Editing a minibinder against a Roadblock/LAMTOR2 domain protein

The target was a Roadblock/LAMTOR2 domain-containing protein from a Caldisericota bacterium.

Target sequence: MGKEEVLNEIINIPGVVGAVLYSNDLEDHMAKLTLDIDEKVLGGLGVSIIGFWEEIASSLEMGDIEEMIVETKRGRFLIYKILNYVLIILTTKAGNLGTIKYNLNKVIKQLRSTY

Starting binder sequence: EELFDDELFDLFHNRFRDLFELFDLDPDDPPDGEEDFFFRIRVGPDGKKTFPFRIRIIRDPDGPDFDGFSFKLYDENGRELSWDELIRFLRRR

Predicted starting complex, target first:
């Protein structure tokens, strides 16, 4: 399954309004959005936030961050570190987080399956 | 050693200002209010440990020197934390 098909599956999850997939070196990205926002703003913010917390986690020898969820009254920001990728997802408040994570787990398993 | 110096704090502030903008908040002239950001960070396969905490961002034009924003940290039980306490909380879980 290619990166575009993965993003197509993610954007079709009810409640998801944006997804950005970065390569591990952060030089390349692919995005799908249903909102009129700049994909570089969404992706850059996600990379910056998880990078900040990874610096803290590294200093405390806590291990690698795999998942970060940020919830507000207006929506959710989900960030996943996957072996070869960083996946950044924006959802509405109305989306069911349990359902979203269930469907994401299927897609993330496909991303981890590198042949 | 000092885990949270001025340089790291400035980077933190800039990232959370951008988070305000992402959720269509007005970082320069927001309504007199506050926004809670509930974090859940999951670390490594070995413990599958999850670290819940909350950051409250408050528009306060007369407050501390962060462009009229101040930040308060809370654990999962709503107890206010200093930055040093949050770091120690993360270390011990």
């Amino acid at each position: 399954m290619g990166k575009e098909e993965v993003l197509n599956e993610i954007i079709n999850i009810p409640g998801v309004v944006g997804a950005v997939l970065y390569s591990n070196d952060l030089e390349d990205h692919m995005a799908k959005l249903t909102l009129d926002i700049d994909e570089k703003v969404l992706g850059g913010l996600g990379v910056s936030i998880i990078g900040f917390w990874e610096e803290i986690a590294s200093s405390l020898e806590m291990g690698d961050i795999e998942e970060m969820i940020v919830e507000t009254k207006r929506g959710r920001f989900l960030i996943y570190k996957i072996l070869n990728y960083v996946l950044i997802i924006l959802t509405t408040k109305a989306g069911n987080l349990g359902t979203i994570k269930y469907n994401l787990n299927k897609v993330i398993k496909q991303l981890r399956s590198t042949y | 050693e000092e885990l949270f110096d001025d340089e790291l704090f400035d980077l933190f502030h800039n990232r959370f200002r951008d988070l305000f903008e992402l959720f269509d908040l007005d970082p320069d002239d927001p309504p007199d209010g506050e926004e809670d950001f509930f974090f859940r960070i999951r670390v490594g396969p070995d413990g599958k440990k999850t670290f819940p905490f909350r950051i409250r961002i408050i528009r306060d034009p007369d407050g501390p020197d962060f462009d009229g924003f101040s930040f308060k940290l809370y654990d999962e039980n709503g107890r206010e934390l200093s930055w040093d306490e949050l770091i120690r909380f993360l270390r011990r879980r």

All structures and binding outcomes described here were predicted by computation, and none was measured.

The first candidate carried Arg15→Ser and Asp26→Phe, both in the binder's first helix. Arg15 had lain against target Ser48 and Phe52, hydrogen-bonding to the Ser48 backbone, while Asp26 had no stable partner. Predicted affinity went sharply up, and this became the best design so far. Ser15 only grazed the target, but Phe26 settled among target Leu35, Arg74, Leu90, Thr91 and Thr92. Covering this partly nonpolar patch with a ring probably helped, although neither edit was tested alone.

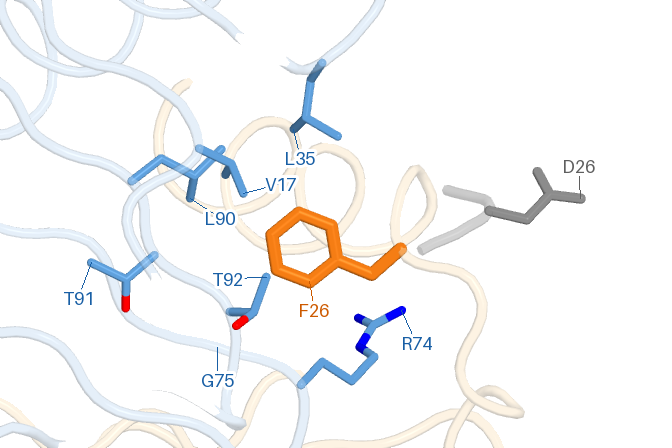
Asp26→Phe near target Leu35, Arg74 and Leu90, with the old binder overlaid on the new pose, the old side chain gray, the new one orange and target residues blue. Dashes in these pictures mark polar contacts in a single prediction; some don't hold up in repeat predictions, and the text doesn't count them.

The second candidate added Phe12→Val and Leu19→Phe in the same helix. Phe12 had touched target Phe52, and Leu19 target Leu45, Ile49 and Phe77. For predicted binding, the pair was harmful, and it was dropped. Val12 met target Trp53 instead, while Phe19 kept Ile49 and turned toward target Met68 and Val70. Both positions stayed nonpolar, so altered size and shape were the likelier problem.

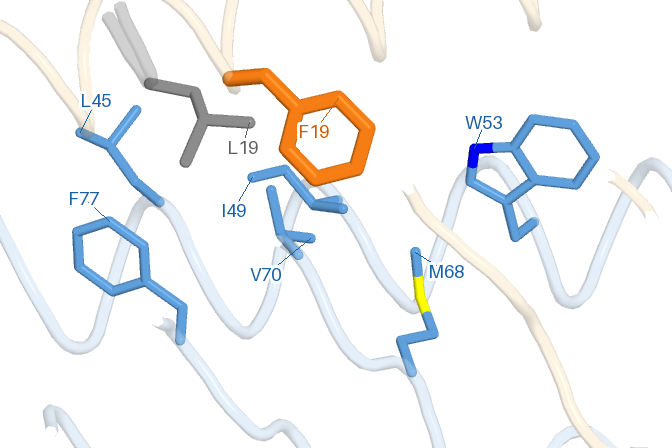
Leu19→Phe among target Leu45, Ile49, Met68, Val70 and Phe77.

The third candidate brought Phe37→Leu and Arg40→Glu to the binder's first strand. Phe37 had rested on target Val70 and Thr72, and Arg40 had shared a backbone hydrogen bond with target Ile69. Introducing these edits gave a large decline in predicted binding, and neither was kept. Leu37 lost Val70, while Glu40 preserved the backbone bond. Reduced packing may have contributed, as may a new negative charge facing a target strand already rich in glutamate.

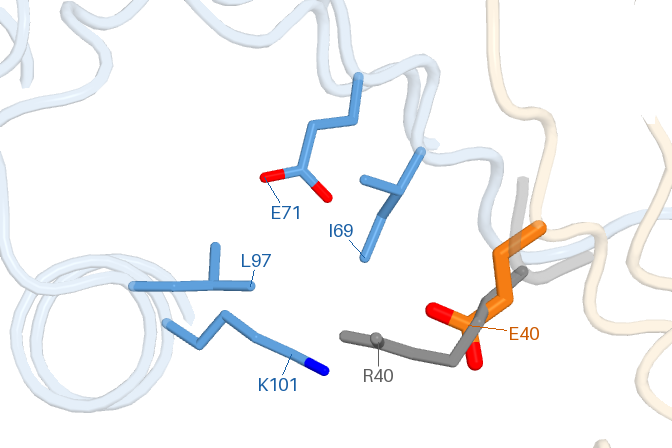
Arg40→Glu with target Ile69, Glu71, Leu97 and Lys101.

The fourth candidate combined Ser15→Met and Phe26→Ser in the first helix. Ser15 had brushed target Leu45, Ser48 and Ile49, and Phe26 had covered the patch around target Leu35 and Leu90. The prediction was severely impaired binding, so the earlier residues stayed. Met15 gained packing against target Ser48, Ile49 and Phe52, but Ser26 held no lasting contact. The ring at position 26 seemed to matter more than added bulk at 15, though the methionine could also have done harm.

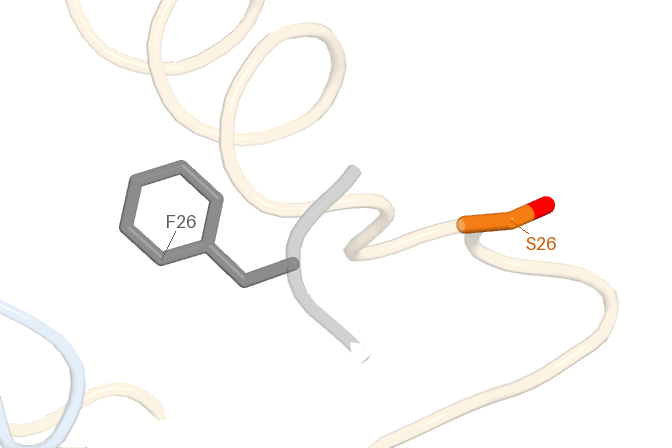
Phe26→Ser, with the old binder overlaid on the new pose and no target residue near enough to draw.

The fifth candidate paired Phe12→Met in the first helix with Arg42→His in the first strand. Phe12 had contacted target Phe52, and Arg42 had formed backbone hydrogen bonds and salt bridges with target Glu66 and Glu67. With these edits, the binder was predicted to grip about as well as before, and the best design so far stood. Met12 still reached Phe52. His42 lost the salt bridges but kept the backbone bonds and added a hydrogen bond to Glu67, suggesting that strand pairing mattered more here than charge.

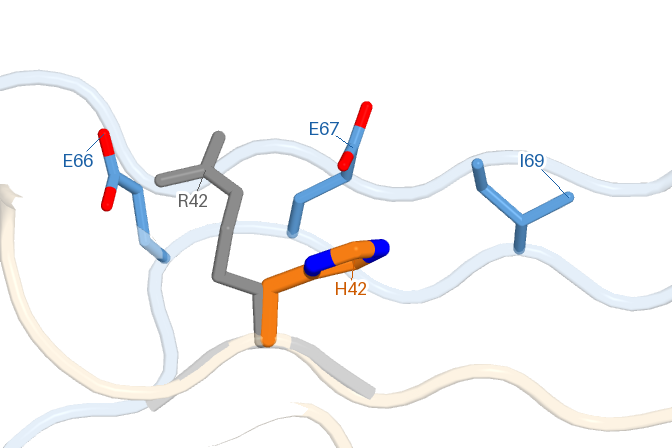
Arg42→His beside target Glu66, Glu67 and Ile69.

The sixth candidate carried Leu19→Gln in the first helix and Gly44→Ala in the loop after the first strand. Leu19 had sat against target Leu45, Ile49 and Phe77, while Gly44 had bonded to the backbone of target Asp64. The pair was a large loss for predicted binding and was discarded. Gln19 retained only Ile49, whereas Ala44 kept its bond and also touched target Glu66. A polar amide in nonpolar surroundings was a plausible cause, but the loop may also have needed glycine's flexibility.

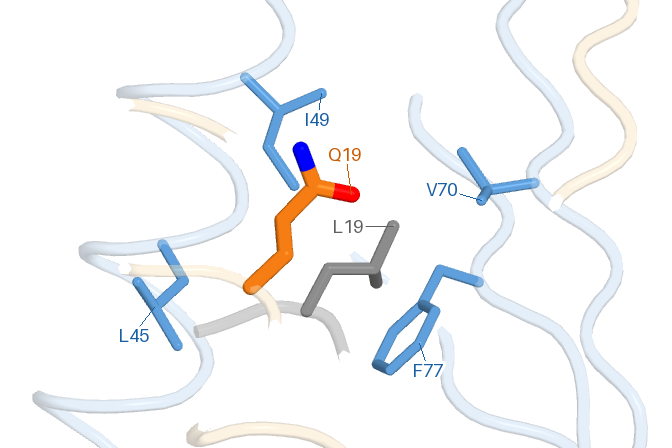
Leu19→Gln among target Leu45, Ile49, Val70 and Phe77.

The seventh candidate placed Leu11→Lys in the first helix and Leu90→Lys in the second. Leu11 had touched target Ser48 and Phe52, and the binder's Leu90 had touched target Leu60 and Met62. Predicted affinity went down, and both leucines stayed. Lys11 formed a salt bridge with target Glu55, while Lys90 found no regular partner. One new charge pair apparently did not repay the loss of nonpolar packing at two sites.

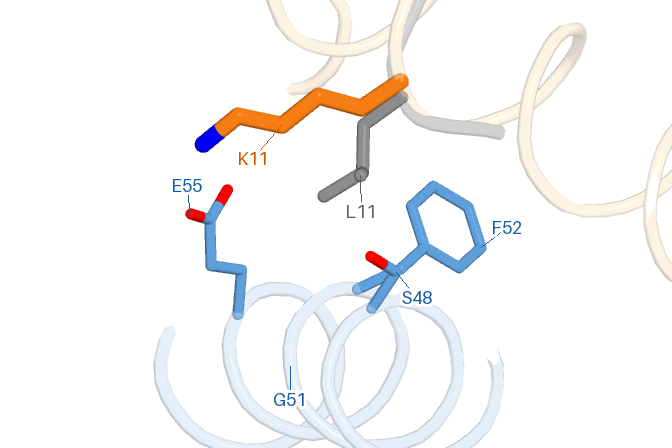
Leu11→Lys near target Ser48, Phe52 and Glu55.

The eighth candidate joined Phe23→Trp in the first helix to Phe38→Met in the first strand. Phe23 had nestled among target Thr72, Arg74, Gly75, Arg76 and Leu90, with a backbone hydrogen bond to Arg74, and Phe38 had paired with the backbone of target Glu71. For modelled binding, these edits were very harmful and were not retained. Trp23 contacted only Arg74, while Met38 kept its backbone bond and leaned on Glu71. Tryptophan was probably too bulky for the niche that phenylalanine had filled, although a cost at position 38 could not be excluded.

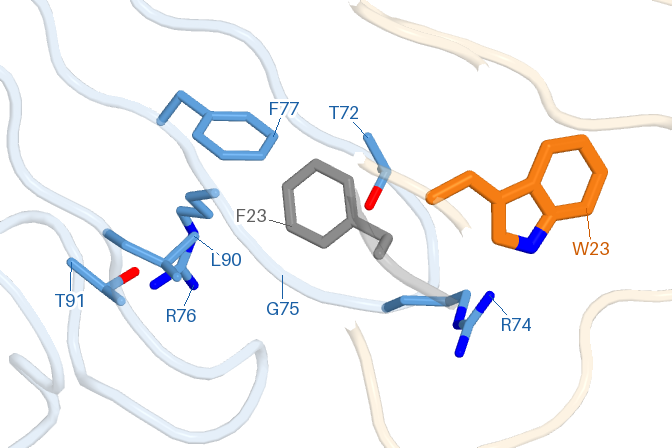
Phe23→Trp with target Thr72, Arg74, Gly75, Arg76 and Leu90.

The ninth candidate had Leu19→Met in the first helix and Ile55→Lys in the second strand. Leu19 had contacted target Leu45, Ile49 and Phe77, and Ile55 had only skimmed target Trp53. Making both edits brought a decline in predicted binding, and they were set aside. Met19 lay against target Ile49 and Val70, Lys55 made no persistent contact, and the binder shifted on the target. Either the changed shape at 19 or a charge near the nonpolar interface could have unsettled the fit.

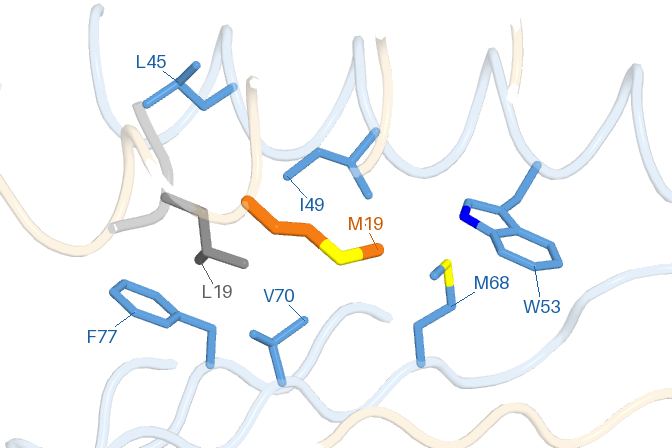
Leu19→Met among target Leu45, Ile49, Trp53, Val70 and Phe77.

The tenth candidate carried Asp28→Gly in the loop after the first helix and Arg40→Thr in the first strand. Asp28 had formed a salt bridge with target Lys93, and Arg40 a backbone bond with target Ile69. The computed result was essentially unaltered binding, and the edits were not adopted. Gly28 lost the bridge, which thus seemed dispensable, and Thr40 kept the backbone bond. Since arginine was apparently unnecessary at 40, the third candidate more likely suffered from its glutamate, its Leu37, or both.

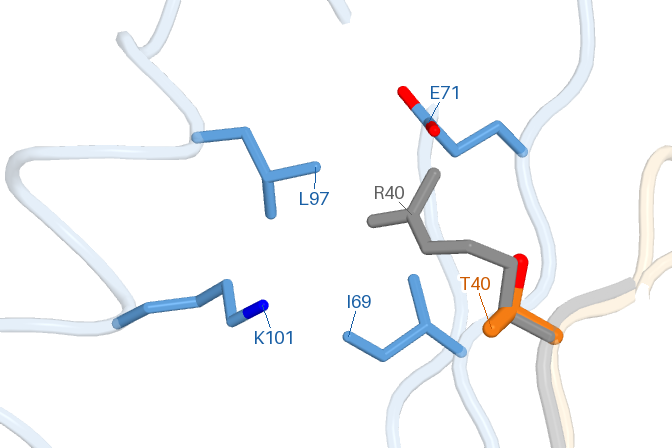
Arg40→Thr with target Ile69, Glu71, Leu97 and Lys101.

The eleventh candidate introduced Asp18→Leu in the first helix and Pro27→Phe just beyond it. Asp18 had scarcely reached target Leu45, and Pro27 had no settled contact. With these edits, the binder was predicted to grip better, and it became the best design so far. Leu18 packed against target Ser48, Ile49 and Phe52, and Phe27 against target Arg74, Gly75, Leu90 and Thr91. The binder's Leu8 and Leu11 also changed partners, both now reaching target Ile56. Turning two nearly idle positions into nonpolar contacts probably explained the gain, though their shares were unknown.

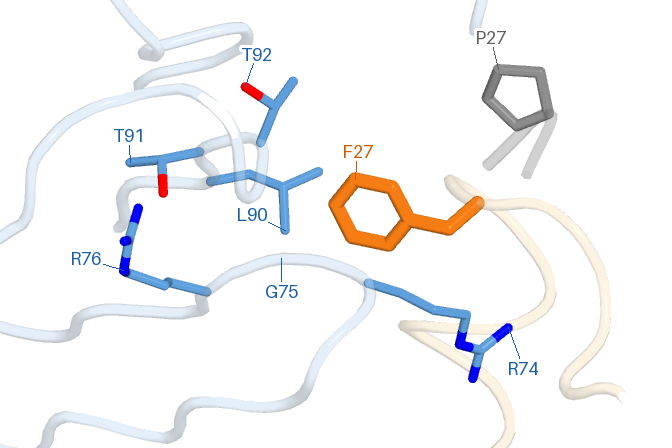
Pro27→Phe near target Arg74, Gly75, Leu90 and Thr91, with the old binder overlaid on the new pose.

The twelfth candidate built on that design with Phe12→Lys and Phe16→Tyr in the first helix. Both rings had rested on target Trp53, and Phe12 also on target Ile56. The pair was a heavy loss for predicted binding and was dropped. Neither new residue stayed in contact with the target. A charged amine and an added hydroxyl presumably suited this nonpolar surface poorly, since burying polar groups without partners is costly.

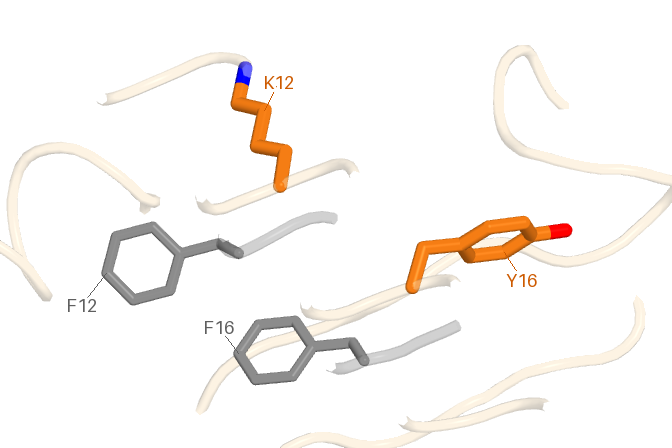
Phe12→Lys and Phe16→Tyr, with the old binder overlaid on the new pose and no target residue near enough to draw.

The thirteenth candidate made the edits Phe12→Leu and Leu18→Val in the same helix. Phe12 had touched target Trp53 and Ile56, and Leu18 target Ser48, Ile49 and Phe52. Predicted affinity went steeply down, and neither edit was kept. Leu12 had the same partners as before, while Val18 touched target Leu45 and Ile49 and lost the other two. Valine's short reach and weaker preference for helices may have hurt, and leucine may have covered less surface than the ring it replaced.

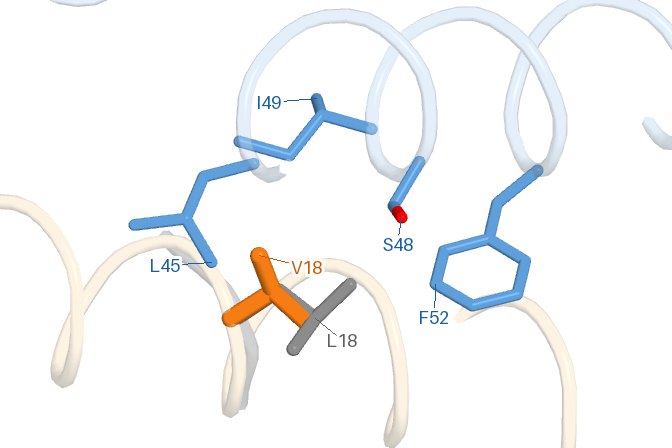
Leu18→Val beside target Leu45, Ser48, Ile49 and Phe52.

The fourteenth candidate combined Ile41→Met and Arg42→His in the first strand. Ile41 had lain against target Trp53 and Ile65, and Arg42 had held target Glu66 and Glu67 through backbone bonds and salt bridges. For predicted binding, the pair was inconsequential, and the best design so far was unchanged. Met41 kept Trp53 and exchanged Ile65 for target Met68, while His42 again preserved the backbone bonds. This supported the inference that those salt bridges were replaceable.

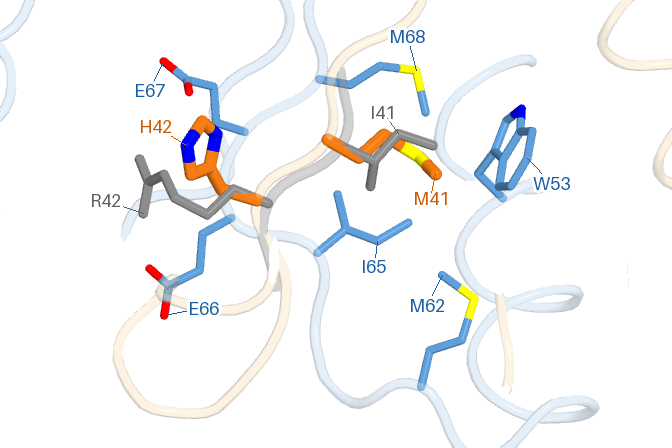
Ile41→Met and Arg42→His with target Trp53, Ile65, Glu66, Glu67 and Met68.

The fifteenth candidate carried Phe26→Arg in the first helix and Leu90→Ile in the second. Phe26 had by now been lodged among target Leu35, Ile37, Val41, Leu42 and Leu90, while the binder's Leu90 had touched target Trp53, Leu60 and Met62. Introducing the pair lowered predicted binding, so it was discarded. Arg26 lay along target Leu35, Ile37, Phe77 and Leu90 and hydrogen-bonded to the backbone of target Arg76 and Thr91. Ile90 lost Trp53. The new bonds may not have offset that loss together with the cost of a charge in a greasy patch.

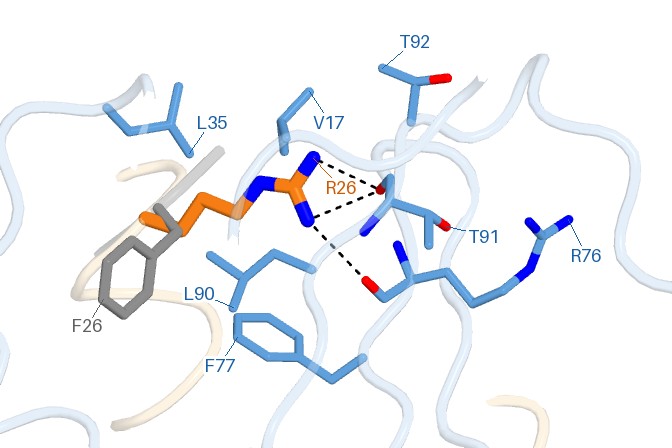
Phe26→Arg among target Leu35, Arg76, Phe77, Leu90 and Thr91.

The sixteenth candidate had Leu11→Phe in the first helix and Arg91→Tyr in the second. Leu11 had contacted target Phe52, Glu55 and Ile56, and Arg91 target Leu60. The edits were neutral for predicted binding and were not carried forward. Both rings kept the partners of the residues they replaced, so aromatic side chains seemed to offer little extra here.

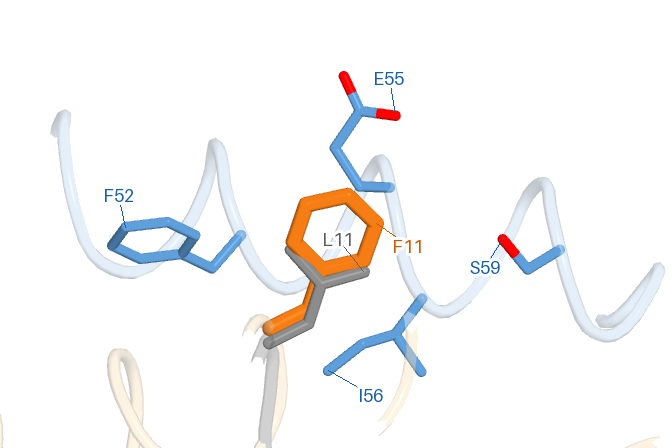
Leu11→Phe near target Phe52, Glu55, Ile56 and Ser59.

The best design overall was the eleventh candidate, carrying Arg15→Ser, Asp18→Leu, Asp26→Phe and Pro27→Phe. It was predicted to bind far better than the starting design, and its interface was modelled with confidence.

Final binder sequence: EELFDDELFDLFHNSFRLLFELFDLFFDDPPDGEEDFFFRIRVGPDGKKTFPFRIRIIRDPDGPDFDGFSFKLYDENGRELSWDELIRFLRRR

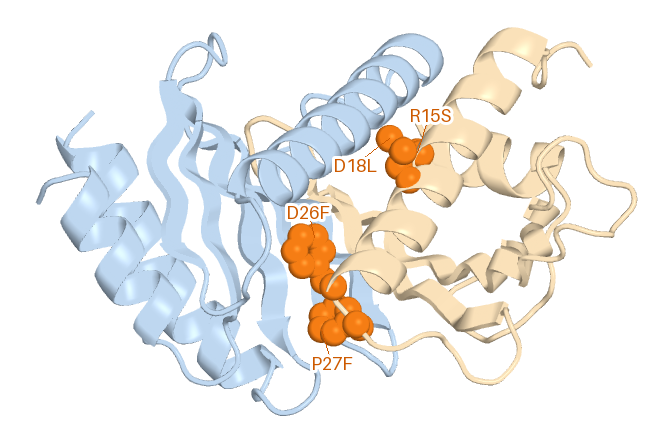
The whole final complex, with the target pale blue, the binder pale orange and the side chains that differ from the start as orange spheres.

Taken together, the predictions favored a binder that laid a nonpolar helix face over target Ile49, Phe52, Trp53, Ile56 and Phe77. On the binder, that meant phenylalanine at 12 and 16, leucine at 18 and 19, and leucine or phenylalanine at 11, with a small serine at 15. Methionine was tolerated at 12 in an earlier design. At the helix end, the predictions favored phenylalanine at 23, 26 and 27, covering the region around target Leu35, Arg74 and Leu90. Because edits came in pairs, these single-position preferences remained inferences.

The favored designs also paired binder residues 38, 40, 42 and 44 with the target backbone from Asp64 to Glu71, and accepted threonine at 40 and histidine at 42. Nonpolar support came from the binder's Phe37, isoleucine or methionine at 41, and leucine at 90. The predictions disfavored designs that put polar or charged groups at binder positions 11, 12, 16, 19, 26, 55 or 90, or glutamate at 40. They also disfavored designs that shrank 18 or 37, enlarged 23, or reshaped 19, suggesting that a side chain had to fit this target as well as be nonpolar.